Nanobody variants against a Bacteroidota four helix bundle protein

An arginine stands amid the aromatic, aliphatic and acidic side chains of this site on a four helix bundle protein from Bacteroidota. What should a nanobody place against such a mixed surface?

Target sequence: MDFNQLFRDRTKNFSISIIKSLSSLPYSDALSIIRKQIIRSSTSVAANYRAVARARSEKERFAKICIVVEEIDETQLWLEIIEELGYLSPENILNLKSECEELVKVMTTYKFKLSQNKTE

Starting nanobody: EVQLVESGGGLVQPGGSLRLSCAASGFTLSSAYMSWVRQAPGKGLEWIGRIGIGGFTDYNPSLKSLVTISRDNSKNTLYLQMNSLRAEDTATYYCAKGKGFGIFGVDPLDVLDYWGQGTTVTVSS

Backbone model:
């Protein structure tokens, strides 16, 4: 199984889904700020995961996975804010939150496994 | 109790398309992580892909151009659409219920708890 390709595709698809969901929404000052932040953080997850997959050392890989975890966690915050402000339908926000929660767990577990390899 | 029943298998010509169904009972499909798996005659199990609770799909990179996983929550039914079928796609196809998200480096097959009986697809001219 090519796990690197699997998660490159998954993180990219997640970021695209966020962009599609938010791009159709009408303008407001608050939404404009929140939209920019979540698009930045979610695309950063995808971009930095590609760096994890191509890391040339375990130290580099761990540094990049730390960034991935920080950015997916931030993306989760923005989805919680979007939900409380009611910008997206309940179905759409549930779908995005569910995938985000999975990615948080996956990347956090991956980071933990890499930290154990480092300490040995 | 969890039950999964696959259907829609049969004989299909090379280049053809086929949609398999998996009827689920004992749980709500939209609250679970569901996979499709296949086994060619005399071969091991091959994970095809998964649909998560939020409807996001993941595919085995070697198969992602050939397959699409979807579900109909009103019918509690999972689907596998296969296109451009080749002889090497001849297999028994299973739907399976998993424990949740994958962990990097863990075989997706190892997290599957409940399996259907399978449906057989034969691709032959």
């Amino acid at each position: 199984m090519d796990f690197n390709q699997l998660f490159r595709d998954r993180t990219k698809n997640f970021s695209i889904s966020i962009i599609k969901s938010l791009s159709s929404l009408p303008y407001s000052d608050a939404l404009s700020i929140i939209r920019k932040q979540i698009i930045r953080s979610s695309t950063s997850v995808a971009a930095n995961y590609r760096a994890v997959a191509r890391a040339r050392s375990e130290k580099e890989r761990f540094a990049k996975i730390c960034i991935v975890v920080e950015e997916i966690d931030e993306t989760q915050l923005w989805l919680e804010i979007i939900e409380e402000l009611g910008y997206l339908s309940p179905e759409n926000i549930l779908n995005l939150k569910s995938e985000c929660e999975e990615l948080v767990k996956v990347m956090t577990t991956y980071k933990f496994k890499l930290s154990q390899n480092k300490t040995e | 109790e969890v039950q999964l029943v696959e259907s829609g298998g049969g004989l299909v010509q090379p280049g053809g398309s086929l949609r398999l169904s998996c009827a689920a009972s004992g749980f709500t499909l939209s609250s679970a992580y569901m996979s499709w798996v296949r086994q060619a005659p005399g071969k091991g199990l091959e994970w095809i892909g998964r649909i998560g609770i939020g409807g996001f799909t993941d595919y085995n990179p070697s198969l992602k151009s050939l397959v699409t996983i979807s579900r109909d929550n009103s019918k509690n039914t999972l689907y596998l659409q296969m296109n451009s079928l080749r002889a090497e796609d001849t297999a028994t196809y299973y739907c399976a219920k998993g424990k949740g998200f994958g962990i990097f480096g863990v075989d997706p097959l190892d997290v599957l708890d409940y399996w259907g009986q399978g449906t057989t697809v034969t691709v032959s001219s």

Every structure here is modelled, and every verdict of better or worse comes from prediction, not from a binding experiment. Numbering runs sequentially along each chain and follows no antibody scheme.

That arginine, target Arg10, begins in a salt bridge with binder Asp58 in CDR2. Binder Phe56, also in CDR2, lies against target Phe14, Ser17, Leu96 and Glu99, while Phe104 in CDR3 meets target Phe3, Asn4, Phe7 and Tyr110. The nanobody's framework covers the target's N-terminal end.

1. What does D58A/F101P, spanning CDR2 and CDR3, do to the starting design? Result: computed binding goes up sharply, and this variant becomes the current lead. Binder Asp58 pairs with target Arg10 but also sits near the like charge of Glu99; alanine gives up both interactions. Binder Phe101 rests on target Glu102, Lys105 and Val106, of which proline keeps only Glu102 in this model. Less repulsion or a stiffer loop may outweigh the lost contacts, but neither replacement can be credited alone.

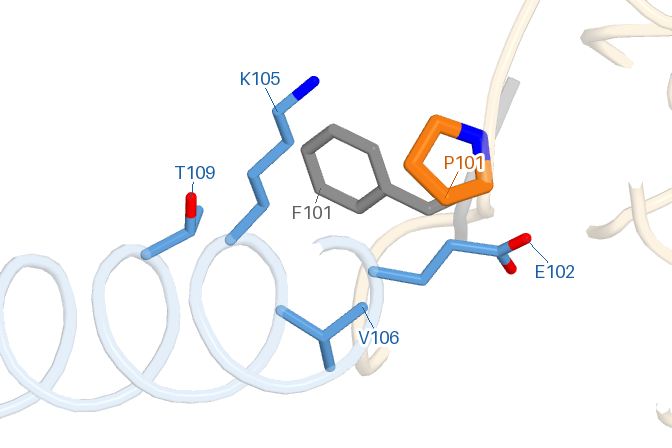
F101P is shown with the old side chain in gray, the new one in orange, and target Glu102, Lys105, Val106 and Thr109 in blue. Only one of the repeated predictions is pictured each time, with dashes for its possible hydrogen bonds; the description keeps to bonds found in a majority of the models.

2. How does G54Q/Y59V in CDR2 fare? Result: it ranks far worse than the current lead. Binder Gly54 hydrogen-bonds through its backbone to target Ser98, and binder Tyr59 grazes target Leu6. With both replaced, the nanobody has no reliable placement. Glutamine may crowd a close approach to the helix, though the valine could also be responsible.

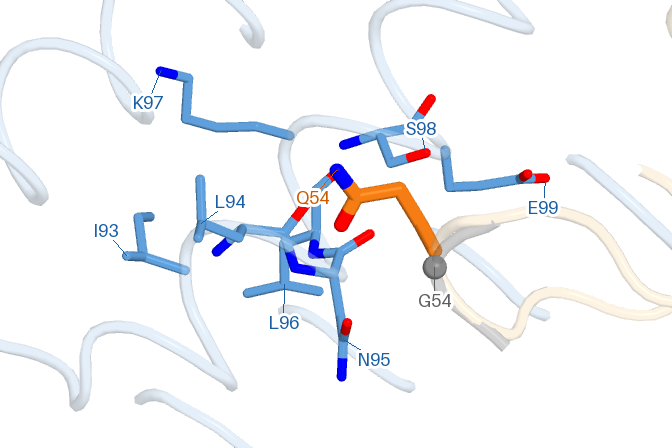
G54Q is laid onto the earlier design's pose, near target Asn95, Ser98 and Glu99.

3. What follows from I103N in CDR3? Result: the replacement is computed to be strongly unfavorable. Binder Ile103 lightly touches target Phe3, Thr109 and Lys113. Asparagine brushes these and target Val106, while binder Lys64 stops packing against target Asp9. Such small shifts hardly explain the size of the drop, although an amide may be costly to shield from water here.

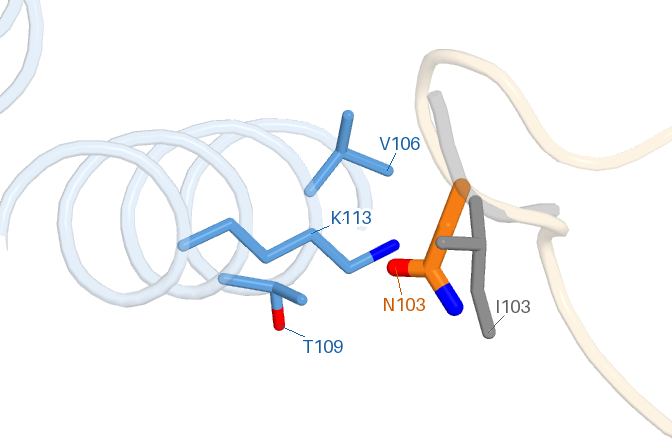
I103N appears beside target Val106, Thr109 and Lys113.

4. What if F56K puts a charge into CDR2? Result: computed binding goes down steeply. The binder's phenylalanine covers target Phe14, Ser17, Leu96 and Glu99, whereas the lysine variant cannot be placed with confidence. A lysine might seem a natural partner for that glutamate, but the patch probably needs a broad nonpolar surface over its phenylalanine and leucine.

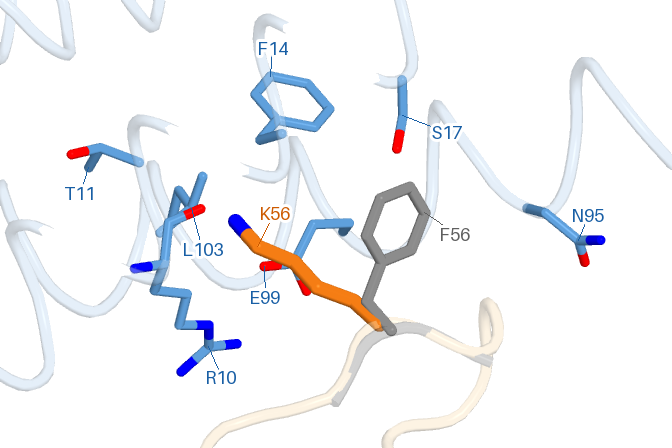
F56K is overlaid on the earlier design's pose, with target Arg10, Phe14, Ser17 and Glu99 around it.

5. Where does P108I in CDR3 rank? Result: far worse than the current lead. Binder Pro108 sits against target Met1, and with isoleucine the model settles on no dependable arrangement. Both side chains are nonpolar, so proline's compact shape or its restraint on the backbone is likely what matters.

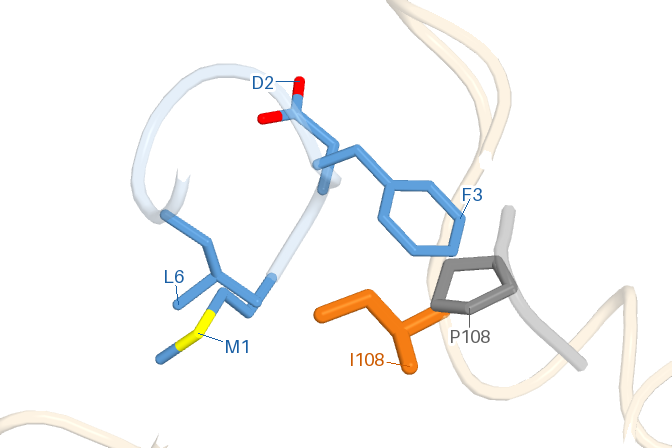
P108I is shown with target Met1, Asp2, Phe3 and Leu6.

6. How does CDR3 respond to G105I/V106T? Result: the pair is computed to be highly unfavorable. Binder Gly105 and Val106 both skim target Phe3, and the valine also reaches target Lys113. The variant's position on the target is uncertain. A branched residue in place of glycine might distort the loop, but the two effects cannot be separated.

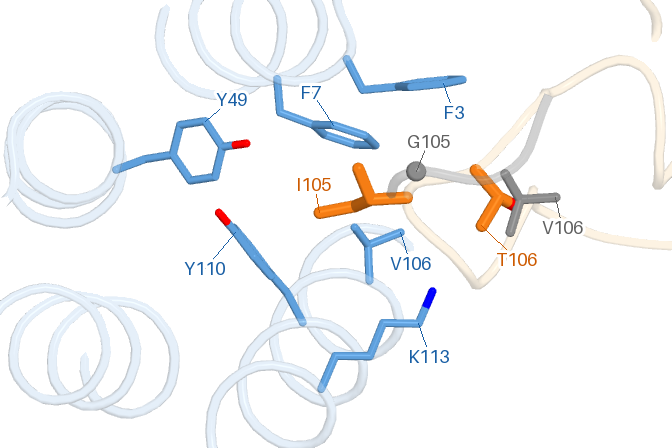
The binder's G105I/V106T is drawn near target Phe3, Phe7, Tyr110 and Lys113.

7. What happens with G102I, also in CDR3? Result: computed binding goes up, making this the current lead. Binder Gly102 only grazes target Val106, while isoleucine adds light contact with target Phe3, Phe7, Arg10 and Glu102. Elsewhere, binder Pro61 settles against target Met1 and Asp2, and binder Ile103 against target Thr109. The new side chain plausibly fills a partly nonpolar gap and helps seat its neighbors.

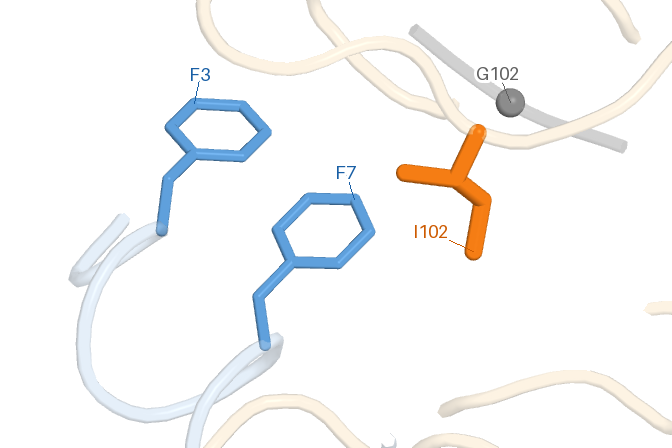
G102I is shown next to target Phe3 and Phe7.

8. What does P101N do in the same loop? Result: the variant ranks worse. In the current lead, binder Pro101 lies against target Glu102, Lys105 and Val106. Asparagine hydrogen-bonds to target Arg10 and the Glu102 backbone but lets go of Lys105, and binder Ile103 loses its packing on target Thr109. Polar groups must shed water to bond at an interface, so the new bonds may not repay the loss of proline's fit and rigidity.

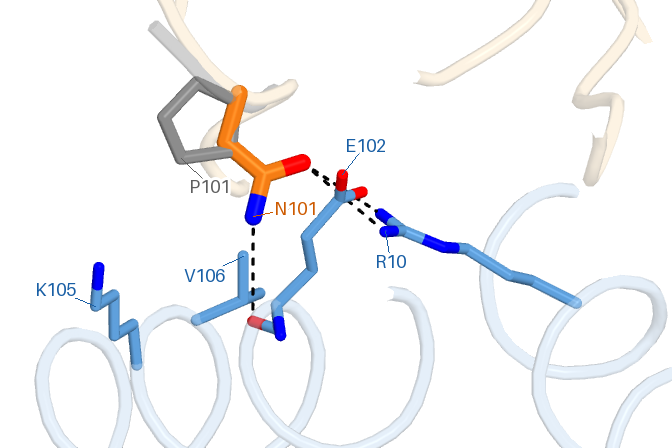
P101N appears with target Arg10, Glu102, Lys105 and Val106.

9. And the CDR3 pair P101D/G105M? Result: computed binding goes down. Binder Asp101 trades proline's packing for a salt bridge to target Arg10, at the price of sitting near the negative target Glu102. Binder Met105 presses on target Phe3, which glycine only skims. Despite some gains elsewhere, the losses include the salt bridge from binder Arg50 to target Glu102. Repulsion is a reasonable suspect, though the methionine's share is unknown.

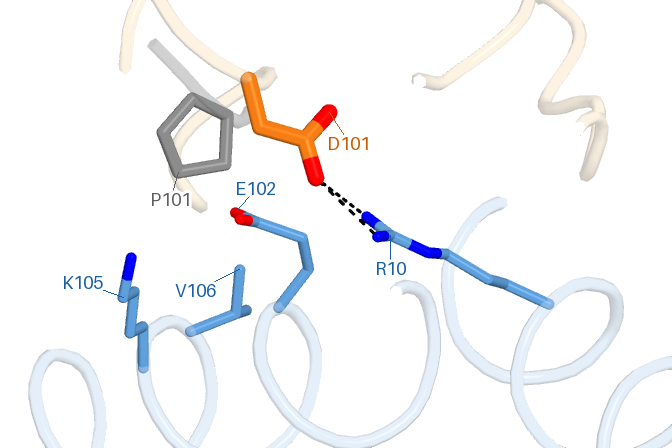
P101D is drawn among target Arg10, Glu102, Lys105 and Val106.

10. What comes of A58M in CDR2? Result: computed binding is essentially unchanged, and the current lead keeps alanine. Binder Ala58 just reaches target Leu6, whereas methionine packs against both Leu6 and Arg10. Meanwhile, binder Pro61 loses its packing on target Met1 and Asp2, as does binder Ile103 on target Thr109. The gains and losses appear to cancel.

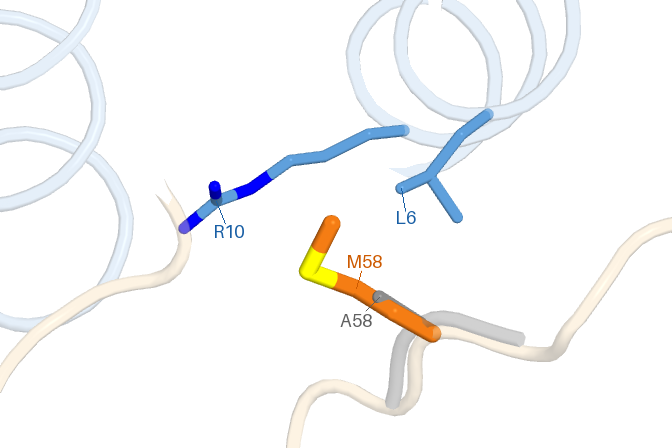
A58M is shown beside target Leu6 and Arg10.

11. How does P108K in CDR3 compare? Result: it is computed to be very unfavorable. Proline's contact with target Met1 gives way to a complex too uncertain to interpret. Since isoleucine also does badly here, losing proline is a more economical explanation than gaining a charge.

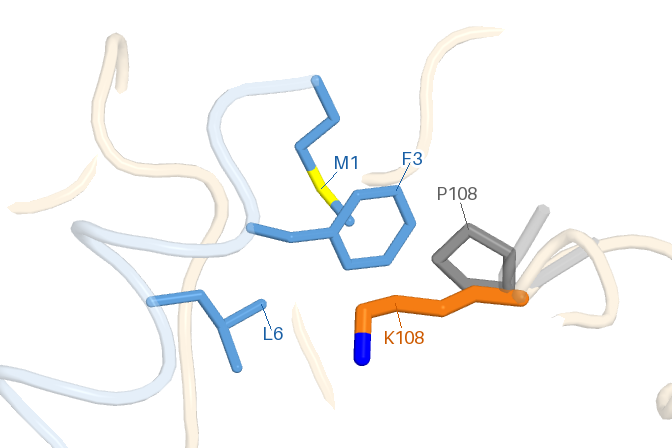
P108K is superimposed on the earlier design's pose, by target Met1, Phe3 and Leu6.

12. What about S31T/I102P, in CDR1 and CDR3? Result: this variant ranks far worse. Binder Ser31 has no consistent target contact, while binder Ile102 lightly touches the patch around target Phe3, Phe7 and Val106. No trustworthy pose emerges after the change. A second proline directly after binder Pro101 could bend the loop unsuitably, but it is not tested alone.

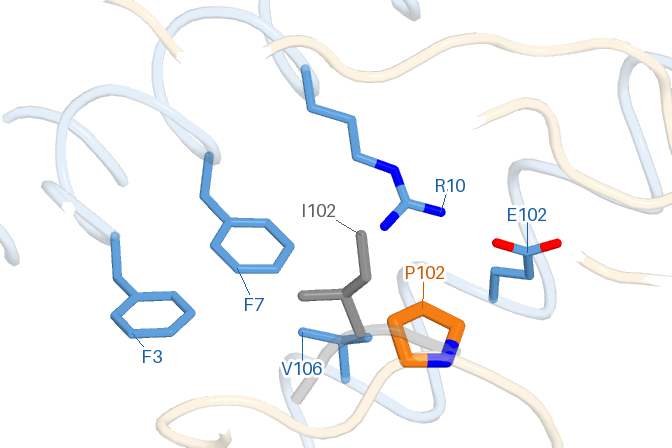
The binder's I102P appears with target Phe3, Phe7, Arg10, Glu102 and Val106.

13. What is the effect of G54N in CDR2? Result: computed binding goes down. Glycine offers a backbone hydrogen bond to target Ser98; asparagine packs against target Asn95, Ser98 and Glu99 and hydrogen-bonds to the latter two. Yet binder Pro61, Pro101 and Ile103 lose packing on target Met1, Val106 and Thr109, respectively. A side chain here may improve the local fit while shifting the rest of the nanobody.

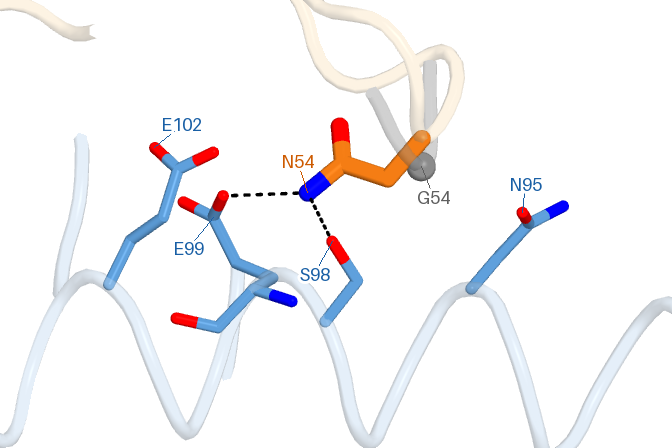
G54N is shown with target Asn95, Ser98, Glu99 and Glu102.

14. How does I103T in CDR3 turn out? Result: it is computed to be unfavorable. In the current lead, binder Ile103 rests on target Val106 and Thr109, but threonine only brushes target Phe3, Thr109 and Lys113. Binder Pro61 and Pro101 also lose some packing. Threonine keeps isoleucine's branching while being smaller and more polar, which suggests that nonpolar bulk counts here.

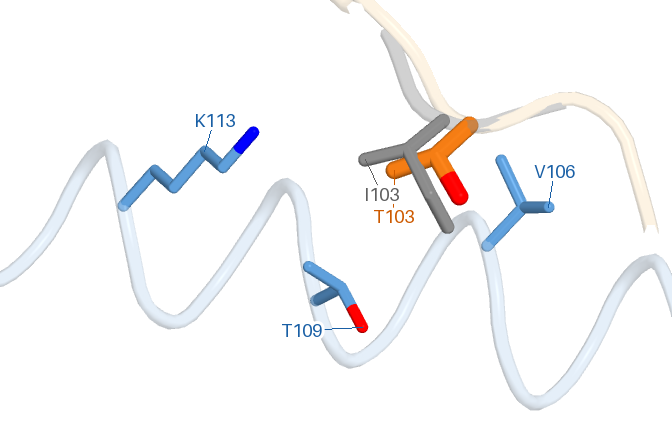
I103T is drawn near target Val106, Thr109 and Lys113.

15. What does I103F do at that position? Result: the variant ranks better and becomes the current lead. Phenylalanine lies on target Val106 and Thr109, just as isoleucine does, while binder Pro101 loses packing on target Glu102 and Val106. The contacts alone do not explain the gain. A broader nonpolar face may cover the patch more fully, consistent with the poorer showing of asparagine and threonine.

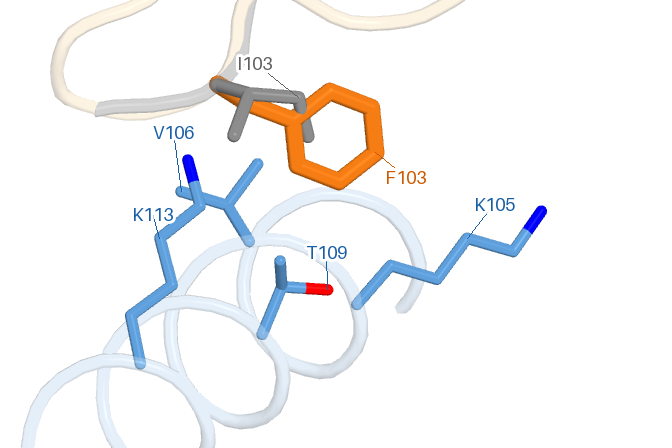
I103F appears beside target Lys105, Val106, Thr109 and Lys113.

16. Where does G52Q/P108W, in CDR2 and CDR3, leave the design? Result: computed binding goes down by a wide margin. Binder Gly52 grazes target Glu102 and binder Pro108 meets target Met1, but the variant has no well-defined pose. Removing the proline may be enough, given the other replacements there, so little can be concluded about the glutamine.

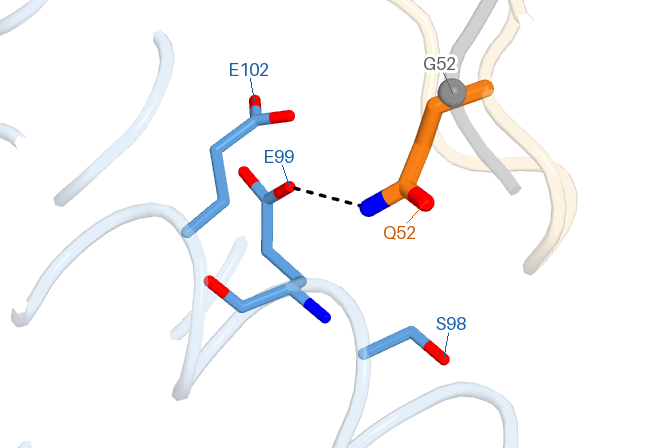
G52Q is shown near target Ser98, Glu99 and Glu102.

17. What if R50E/I102E places acids in CDR2 and CDR3? Result: it ranks far worse. Binder Arg50 lies near the like charge of target Arg10 but forms a salt bridge with target Glu102, and binder Ile102 skims target Phe3, Phe7, Arg10 and Val106. The variant cannot be positioned reliably. Reversing the charge could turn the salt bridge into repulsion, and the second acid would face mostly nonpolar neighbors; either might contribute.

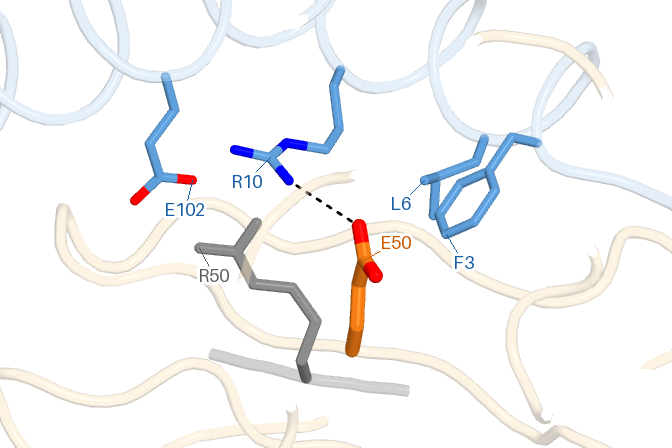
R50E is drawn with target Phe3, Leu6, Arg10 and Glu102.

The best design overall is variant 15, which carries D58A/F101P/G102I/I103F and ranks far better than the start.

Final nanobody: EVQLVESGGGLVQPGGSLRLSCAASGFTLSSAYMSWVRQAPGKGLEWIGRIGIGGFTAYNPSLKSLVTISRDNSKNTLYLQMNSLRAEDTATYYCAKGKGPIFFGVDPLDVLDYWGQGTTVTVSS

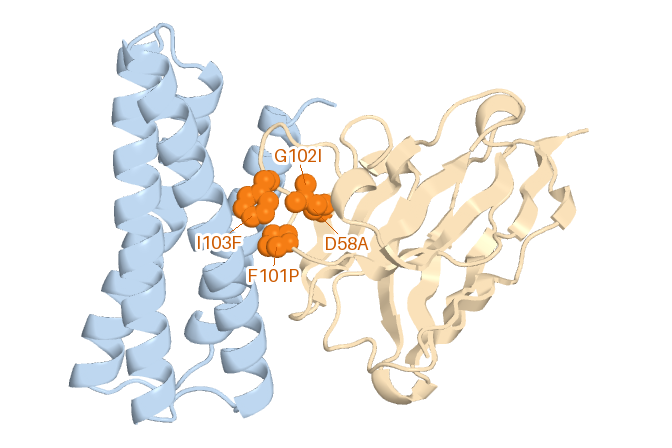
The whole final complex is shown with the target in pale blue, the binder in pale orange, and the side chains that differ from the start as orange spheres.

So what does this target want from a binder? The predictions favor aromatic side chains on its nonpolar patches: binder Phe56 over target Phe14 and Leu96, and binder Phe103 over target Val106 and Thr109. They also favor isoleucine at binder position 102, proline over asparagine at 101, and proline at 108 against target Met1. Position 58 accepts alanine or methionine about equally.

The modelled interface further rests on binder Phe104 among target Phe3, Phe7 and Tyr110, binder Tyr33 on target Glu102, and framework Trp47, Asn60 and Pro61 at the target's N-terminal end. Salt bridges join binder Arg50 to target Glu102 and binder Lys64 to target Asp9. No variant isolates any of these contributions.

The predictions disfavor polar replacements at binder positions 56 and 103, an amide side chain in place of Gly54, and every tested substitute for Pro108. Nor do variants with new polar partners for target Arg10 rank better. What they favor is nonpolar coverage that leaves the rest of the interface seated, rather than extra hydrogen bonds gained at the expense of packing elsewhere.